Single substitutions in a nanobody against an SMI1/KNR4 family protein

The target is an SMI1/KNR4 family protein from Eubacteriales, and the binder is a nanobody. Residues are numbered sequentially along each chain as shown.

Target sequence: MKSIEWKRPDKPINREDIAKVEQIFGASFPEDYVNCIQLYHGGKAKPNGVDLNGNVRVFAKLLSFLDDSFYNIVNTYINNKDRFMDGIYPFAIDPGGNYFCFDFRKDKNNPTIVFWNHEIAVNASDYDPEDLKRFSLEEAQERAMEKVCNSFSELLGMLHD

Starting nanobody sequence: QVQLVESGGGLVQAGDSLRVSCAGSGFPFSAYMLGWFRQAPGKEREFVASIDNEDFELYADSVRGRFTISRDNAESMMYLQMNSLKPEDTAVYYCAARGPGPGFPLLPEGYDYWGQGTQVTVSS

Nobody measured binding here; every structure, contact and ranking below was computed by a structure prediction model.

1. The first step was Gly103→His, in CDR3. It ranked worse than the starting design, which remained the running best. Gly103 had made only slight contact with target Phe70 and Asn75. With histidine there, the model no longer placed the binder reliably. Glycine has no side chain, so the added bulk of the imidazole was probably hard to fit against the target.

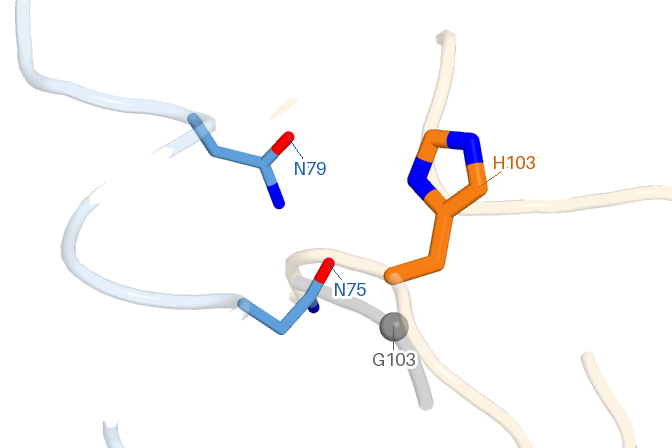
Close-up of Gly103→His with target residues Asn75 and Asn79; the old side chain is gray, the new one orange and the target blue. Dashes in these pictures mark polar contacts in a single prediction; the text counts only contacts that most of the models share.

2. Leu107→Gln, also in CDR3, ranked about the same as the running best and was not carried forward. Neither the leucine nor the glutamine held a steady contact with the target, although the binder's Pro105 lost its contact with target Tyr71. A side chain that does not engage the target can probably change from greasy to polar at little predicted cost.

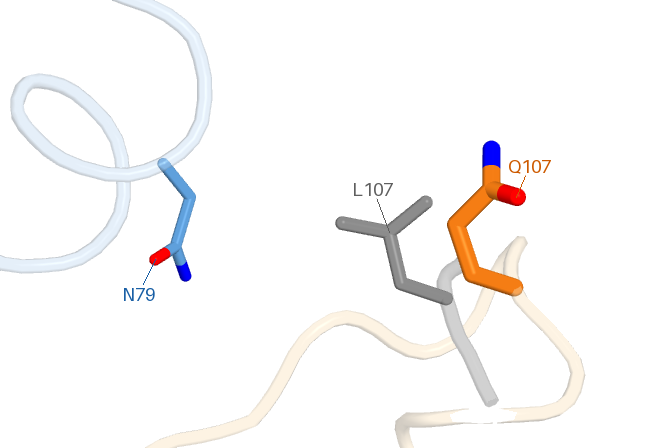
Close-up of Leu107→Gln, with target residue Asn79.

3. Step three replaced a small polar side chain in CDR2 with a large aromatic one, Asn53→Phe. The predicted effect was strongly negative, and the substitution was dropped. Asn53 had only grazed target Phe70, and the phenylalanine variant gave no dependable placement. An aromatic partner for Phe70 might look attractive on paper, but the extra size and lost polarity were apparently not tolerated here.

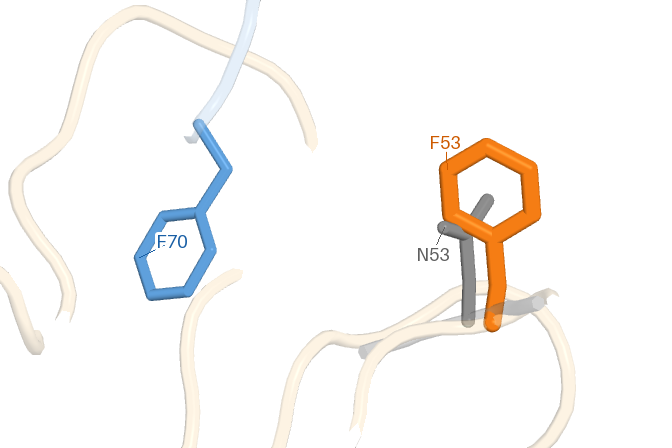
Close-up of Asn53→Phe, with target residue Phe70.

4. Glu54→Arg reversed the charge at a CDR2 position facing target Arg8. Predicted affinity increased, and the arginine variant became the running best. Glu54 had lain against Arg8 and hydrogen-bonded to it through its backbone. Arg54 kept both contacts, added side-chain hydrogen bonds to the backbone of target Arg8 and Pro9, and formed a salt bridge with target Asp10. These new polar contacts probably outweighed the like charge of Arg8 nearby. Elsewhere, the binder's Asn53 now rested on target Phe70 and its Leu58 on target Tyr71, while Phe104 lost target Tyr99.

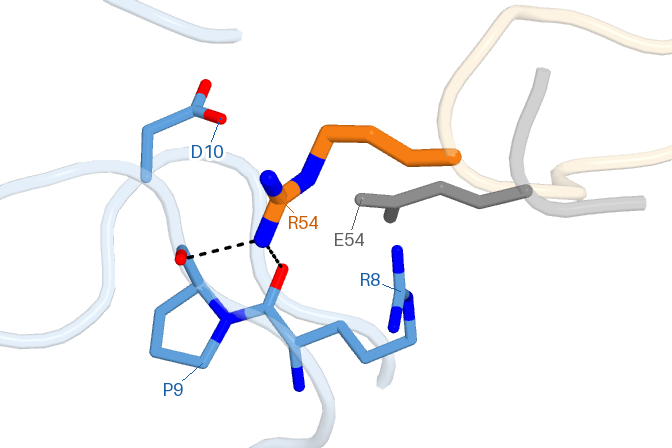
Close-up of Glu54→Arg, with target residues Arg8, Pro9 and Asp10.

5. With Arg54 in place, Gly99→His in CDR3 underperformed the running best in silico and was not kept. Both the glycine and the histidine only brushed target Phe70. The recorded contacts therefore do not explain the drop.

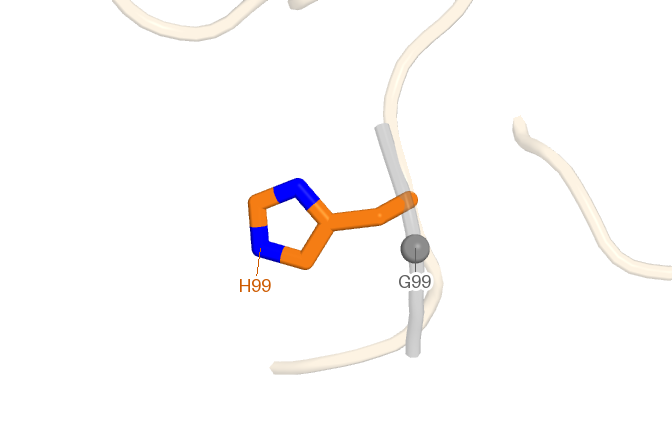
Close-up of Gly99→His; no target residue is close enough to be drawn.

6. Asp52→Tyr, in CDR2, ranked far worse, so Asp52 stayed. The aspartate had rested against target Tyr71, whereas the model found no trustworthy placement for the tyrosine variant. The change removed a negative charge and added a bulky ring at once, and either could be responsible.

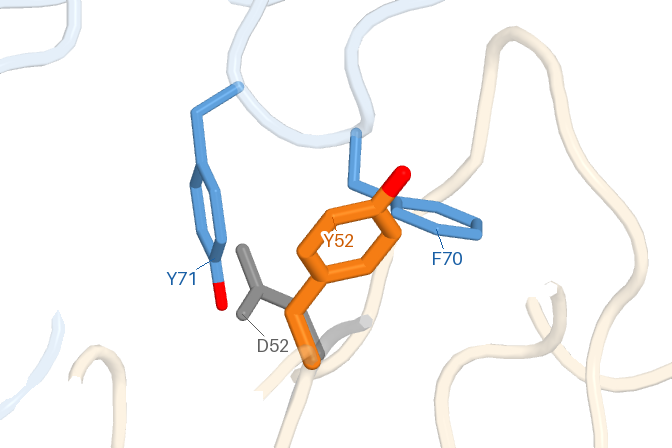
Close-up of Asp52→Tyr, with the variant laid onto the earlier design's pose and target residues Phe70 and Tyr71 drawn.

7. The next step returned to position 54 with a conservative swap, Arg54→Lys. It ranked level with the running best, and Arg54 was retained. Lysine preserved the salt bridge with target Asp10 but lost the hydrogen bonds to target Arg8 and Pro9. The shared positive charge, still paired with Asp10, may be why the ranking held.

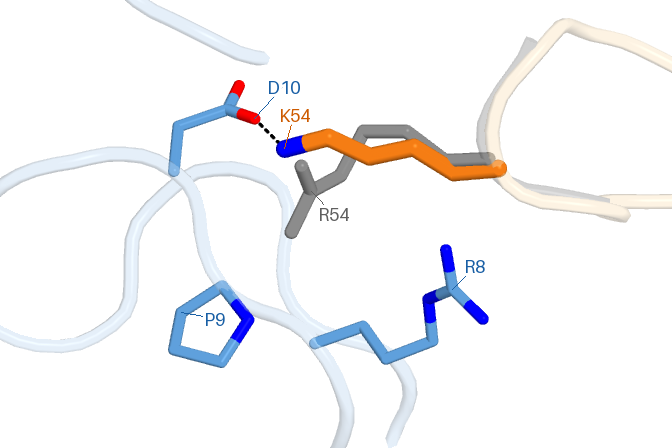
Close-up of Arg54→Lys, with target residues Arg8, Pro9 and Asp10.

8. Asn53→Met put a flexible, nonpolar side chain where phenylalanine had been tried before. Its predicted effect was again strongly negative, and Asn53 was kept. The asparagine was resting on target Phe70 in the running best; with methionine, the predicted complex lost its reliable placement. Phenylalanine and methionine are both larger and less polar than asparagine, which suggests that this spot favors a compact polar residue.

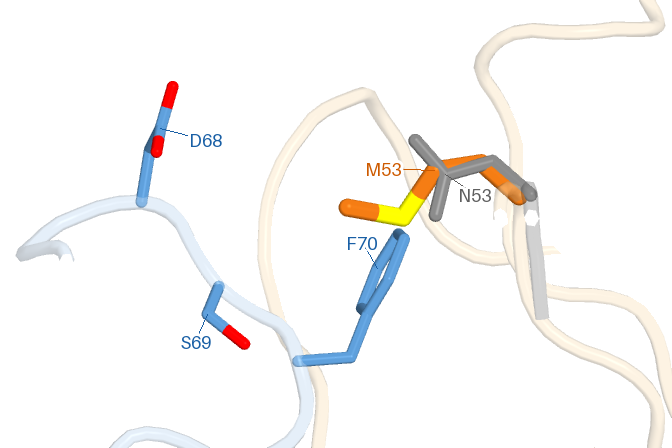
Close-up of Asn53→Met, with the variant laid onto the earlier design's pose and target residues Asp68, Ser69 and Phe70 drawn.

9. Arg54→Asp reversed the charge at position 54 once more. This variant outperformed the running best in silico and replaced it. The salt bridge with target Asp10 was gone, but Asp54 formed salt bridges with both target Arg8 and target Lys44, and its backbone hydrogen-bonded to Lys44. A negative charge beside two positive target residues is a plausible reason for the gain. The original Glu54 was also acidic but showed no salt bridge, so the shorter acid may suit the site better.

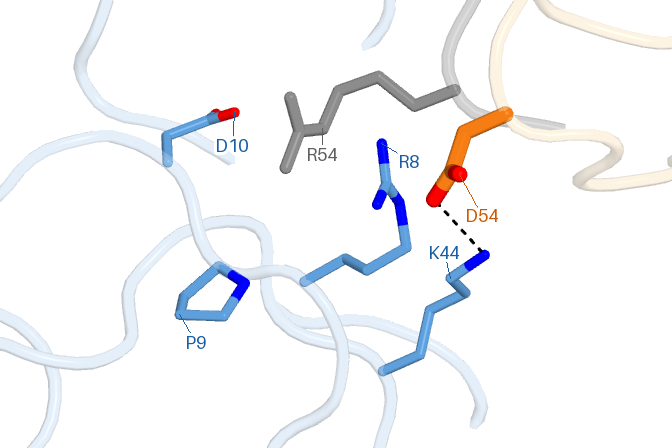
Close-up of Arg54→Asp, with target residues Arg8, Pro9, Asp10 and Lys44.

10. In CDR3, Pro100→Val ranked about the same as the running best and was not adopted. Proline had only skimmed target Asp68 and Phe70, while valine lay more fully against both. The fuller contact brought no predicted benefit, perhaps because one modest nonpolar side chain was simply exchanged for another.

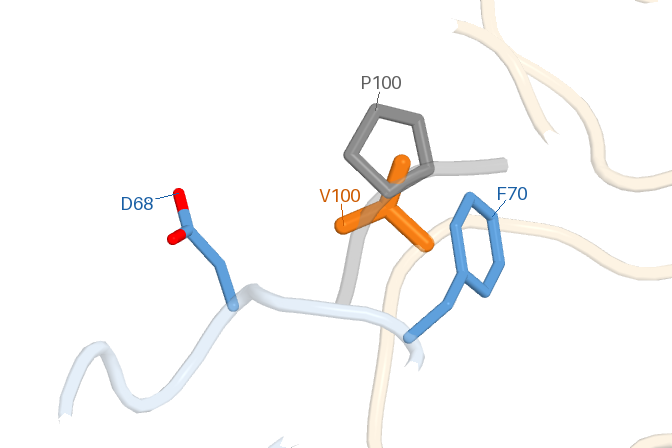
Close-up of Pro100→Val, with target residues Asp68 and Phe70.

11. Asp54→Asn kept nearly the same size and shape but removed the charge. Predicted affinity decreased, and Asp54 remained. Asparagine still lay against target Arg8 and hydrogen-bonded to it, but the salt bridges with Arg8 and Lys44 disappeared, as did the backbone hydrogen bond to Lys44. The comparison suggests that the negative charge itself matters at this position.

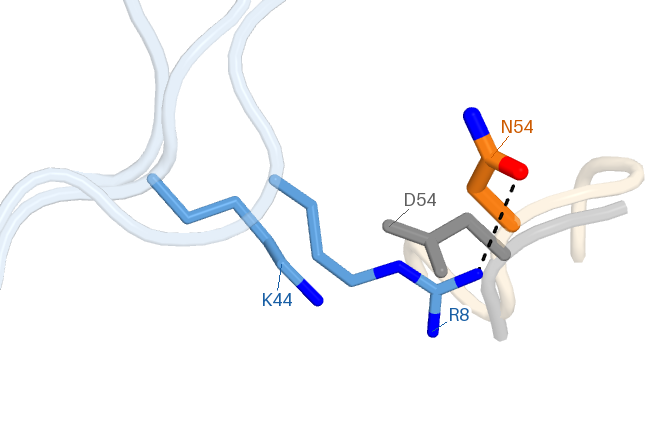
Close-up of Asp54→Asn, with target residues Arg8 and Lys44.

12. Gly101→Arg, in CDR3, left the ranking essentially unchanged and was not carried forward. Gly101 had shared a backbone-to-backbone hydrogen bond with target Asp68. Arg101 gave that up for light contact with target Asp68, Ser69 and Phe70, with no salt bridge to Asp68. The binder's Arg98 also lost target Phe70, and its Phe104 lost target Asn79. Why these losses cost so little is not clear from the contacts.

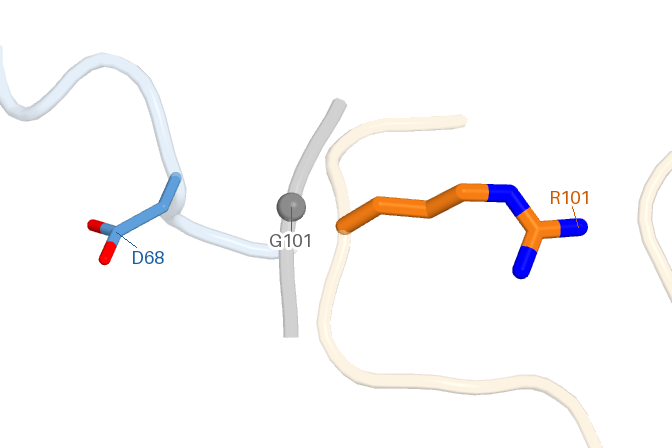
Close-up of Gly101→Arg, with target residue Asp68.

13. At Leu58 in CDR2, the substitution Leu58→Met ranked worse, and leucine was retained. Both side chains rested on target Ile93 and Pro95, and the methionine variant even gained a hydrogen bond between the binder's Asp52 and target Tyr71. The contacts do not account for the decline.

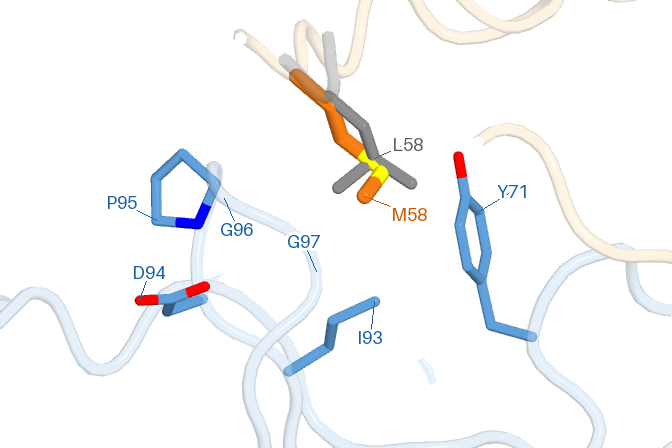
Close-up of Leu58→Met, with target residues Tyr71, Ile93, Asp94, Pro95, Gly96 and Gly97.

14. Phe56→Tyr added a single hydroxyl group to a CDR2 ring. The variant ranked far worse, and Phe56 was kept. Phe56 sat among target Lys44, Ala60, Lys61, Tyr71 and Ile93, one of the broadest sets of contacts in the interface. The tyrosine variant had no reliable placement. A likely reason is that the extra polar group does not suit this closely surrounded, largely nonpolar spot.

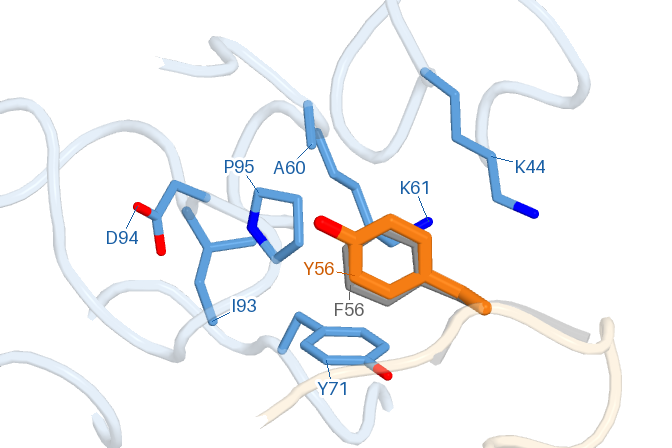
Close-up of Phe56→Tyr, with target residues Lys44, Ala60, Lys61, Tyr71, Ile93, Asp94 and Pro95.

15. Pro100→His revisited a CDR3 position already tested with valine. It underperformed the running best in silico, and Pro100 stayed. Histidine rested on target Asp68 and Phe70 and added a side-chain hydrogen bond to the backbone of Asp68. More contact thus came with a poorer ranking, which the contacts alone leave unexplained.

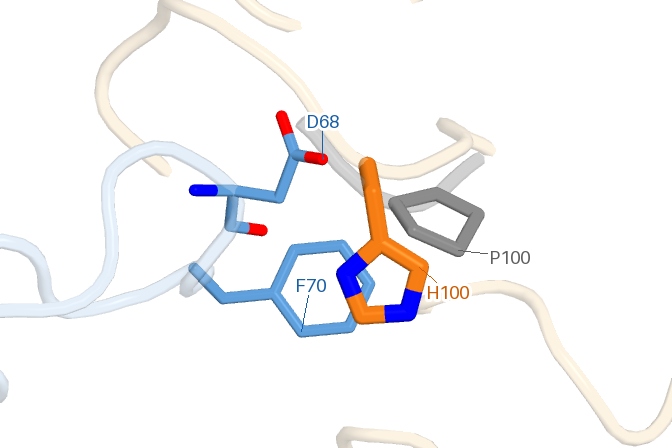
Close-up of Pro100→His, with target residues Asp68 and Phe70.

16. Phe56→Asp exchanged the same CDR2 ring for a small, charged side chain. The predicted effect was strongly negative, and Phe56 was retained. No dependable placement remained once the aromatic contacts with target Lys44, Ala60, Lys61, Tyr71 and Ile93 were removed. Although two lysines lie nearby, a negative charge evidently did not replace the nonpolar ring in the model.

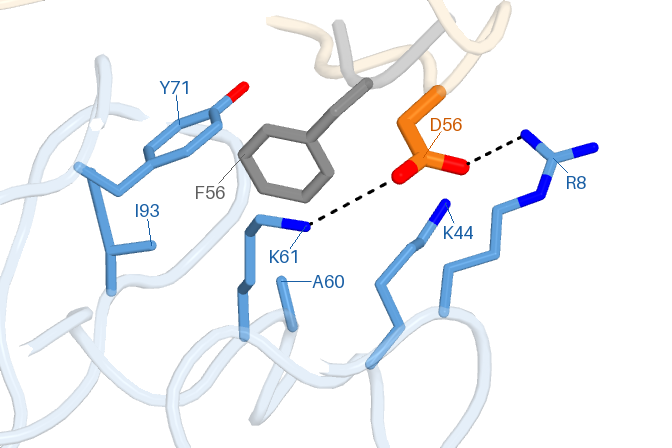
Close-up of Phe56→Asp, with target residues Arg8, Lys44, Ala60, Lys61, Tyr71 and Ile93.

17. Phe104→Asn replaced a large CDR3 aromatic with a small polar residue. It ranked far better than the running best and superseded it. Phe104 had rested on target Asn79 and Tyr99; Asn104 kept only Asn79. Around it, the binder's Pro100 now lay against target Asp68, and the backbone of Pro102 hydrogen-bonded to Asn79, while Asp52 lost target Phe70 and Leu106 lost target Gly97. A polar side chain probably suits this asparagine-rich stretch of target helix better than an exposed aromatic ring.

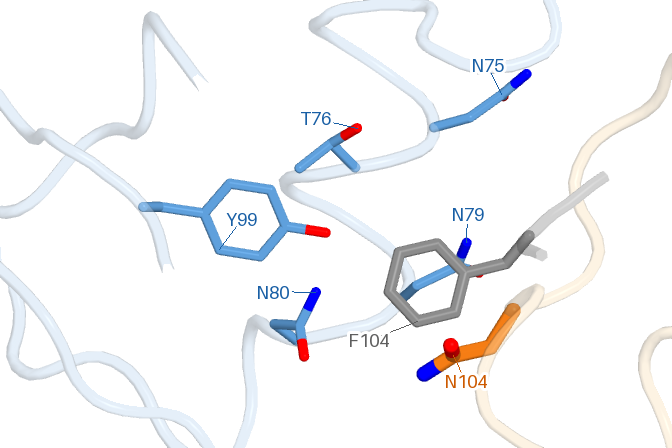
Close-up of Phe104→Asn, with target residues Asn75, Thr76, Asn79, Asn80 and Tyr99.

The best design overall was the one from step 17. It differs from the starting nanobody at two positions, Glu54→Asp and Phe104→Asn, and ranked far better than the start, with a confidently predicted interface.

Final nanobody sequence: QVQLVESGGGLVQAGDSLRVSCAGSGFPFSAYMLGWFRQAPGKEREFVASIDNDDFELYADSVRGRFTISRDNAESMMYLQMNSLKPEDTAVYYCAARGPGPGNPLLPEGYDYWGQGTQVTVSS

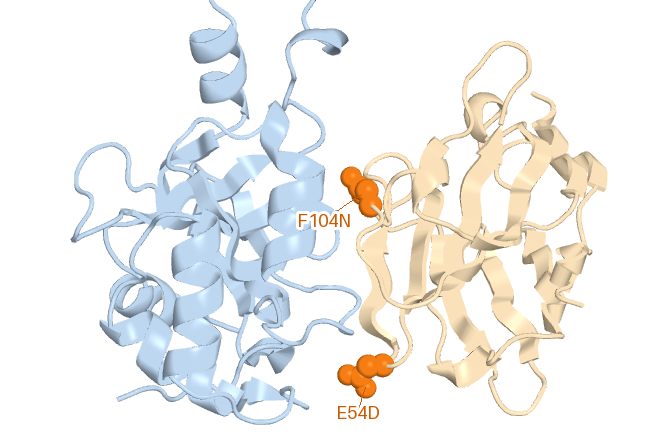
The whole final complex, with the target pale blue, the binder pale orange and the side chains that differ from the start shown as orange spheres.

What the predictions favor for this target is a nonpolar core in CDR2 with matched polar contacts around it. Position 56 carries much of that core and calls for phenylalanine: neither a hydroxylated ring nor an acid was tolerated. Position 58 favors leucine over methionine, for reasons the contacts do not show. Position 54, facing target Arg8 and Lys44, does best with aspartate. Arginine or lysine can pair with target Asp10 instead, but both ranked below aspartate, and neutral asparagine also fell short of it. At position 53, asparagine is preferred to bulky nonpolar side chains, and at position 52, aspartate is preferred to tyrosine.

In CDR3, position 104 favors a small polar residue beside target Asn79. Glycine is the safer choice at positions 99 and 103, where histidine ranked worse. Position 100 accepts proline or valine but not histidine, while positions 101 and 107 appear tolerant of the single changes tried. The main things to avoid are bulk at the tight CDR2 positions, polarity or charge at position 56, and the assumption that more contacts mean a better predicted binder.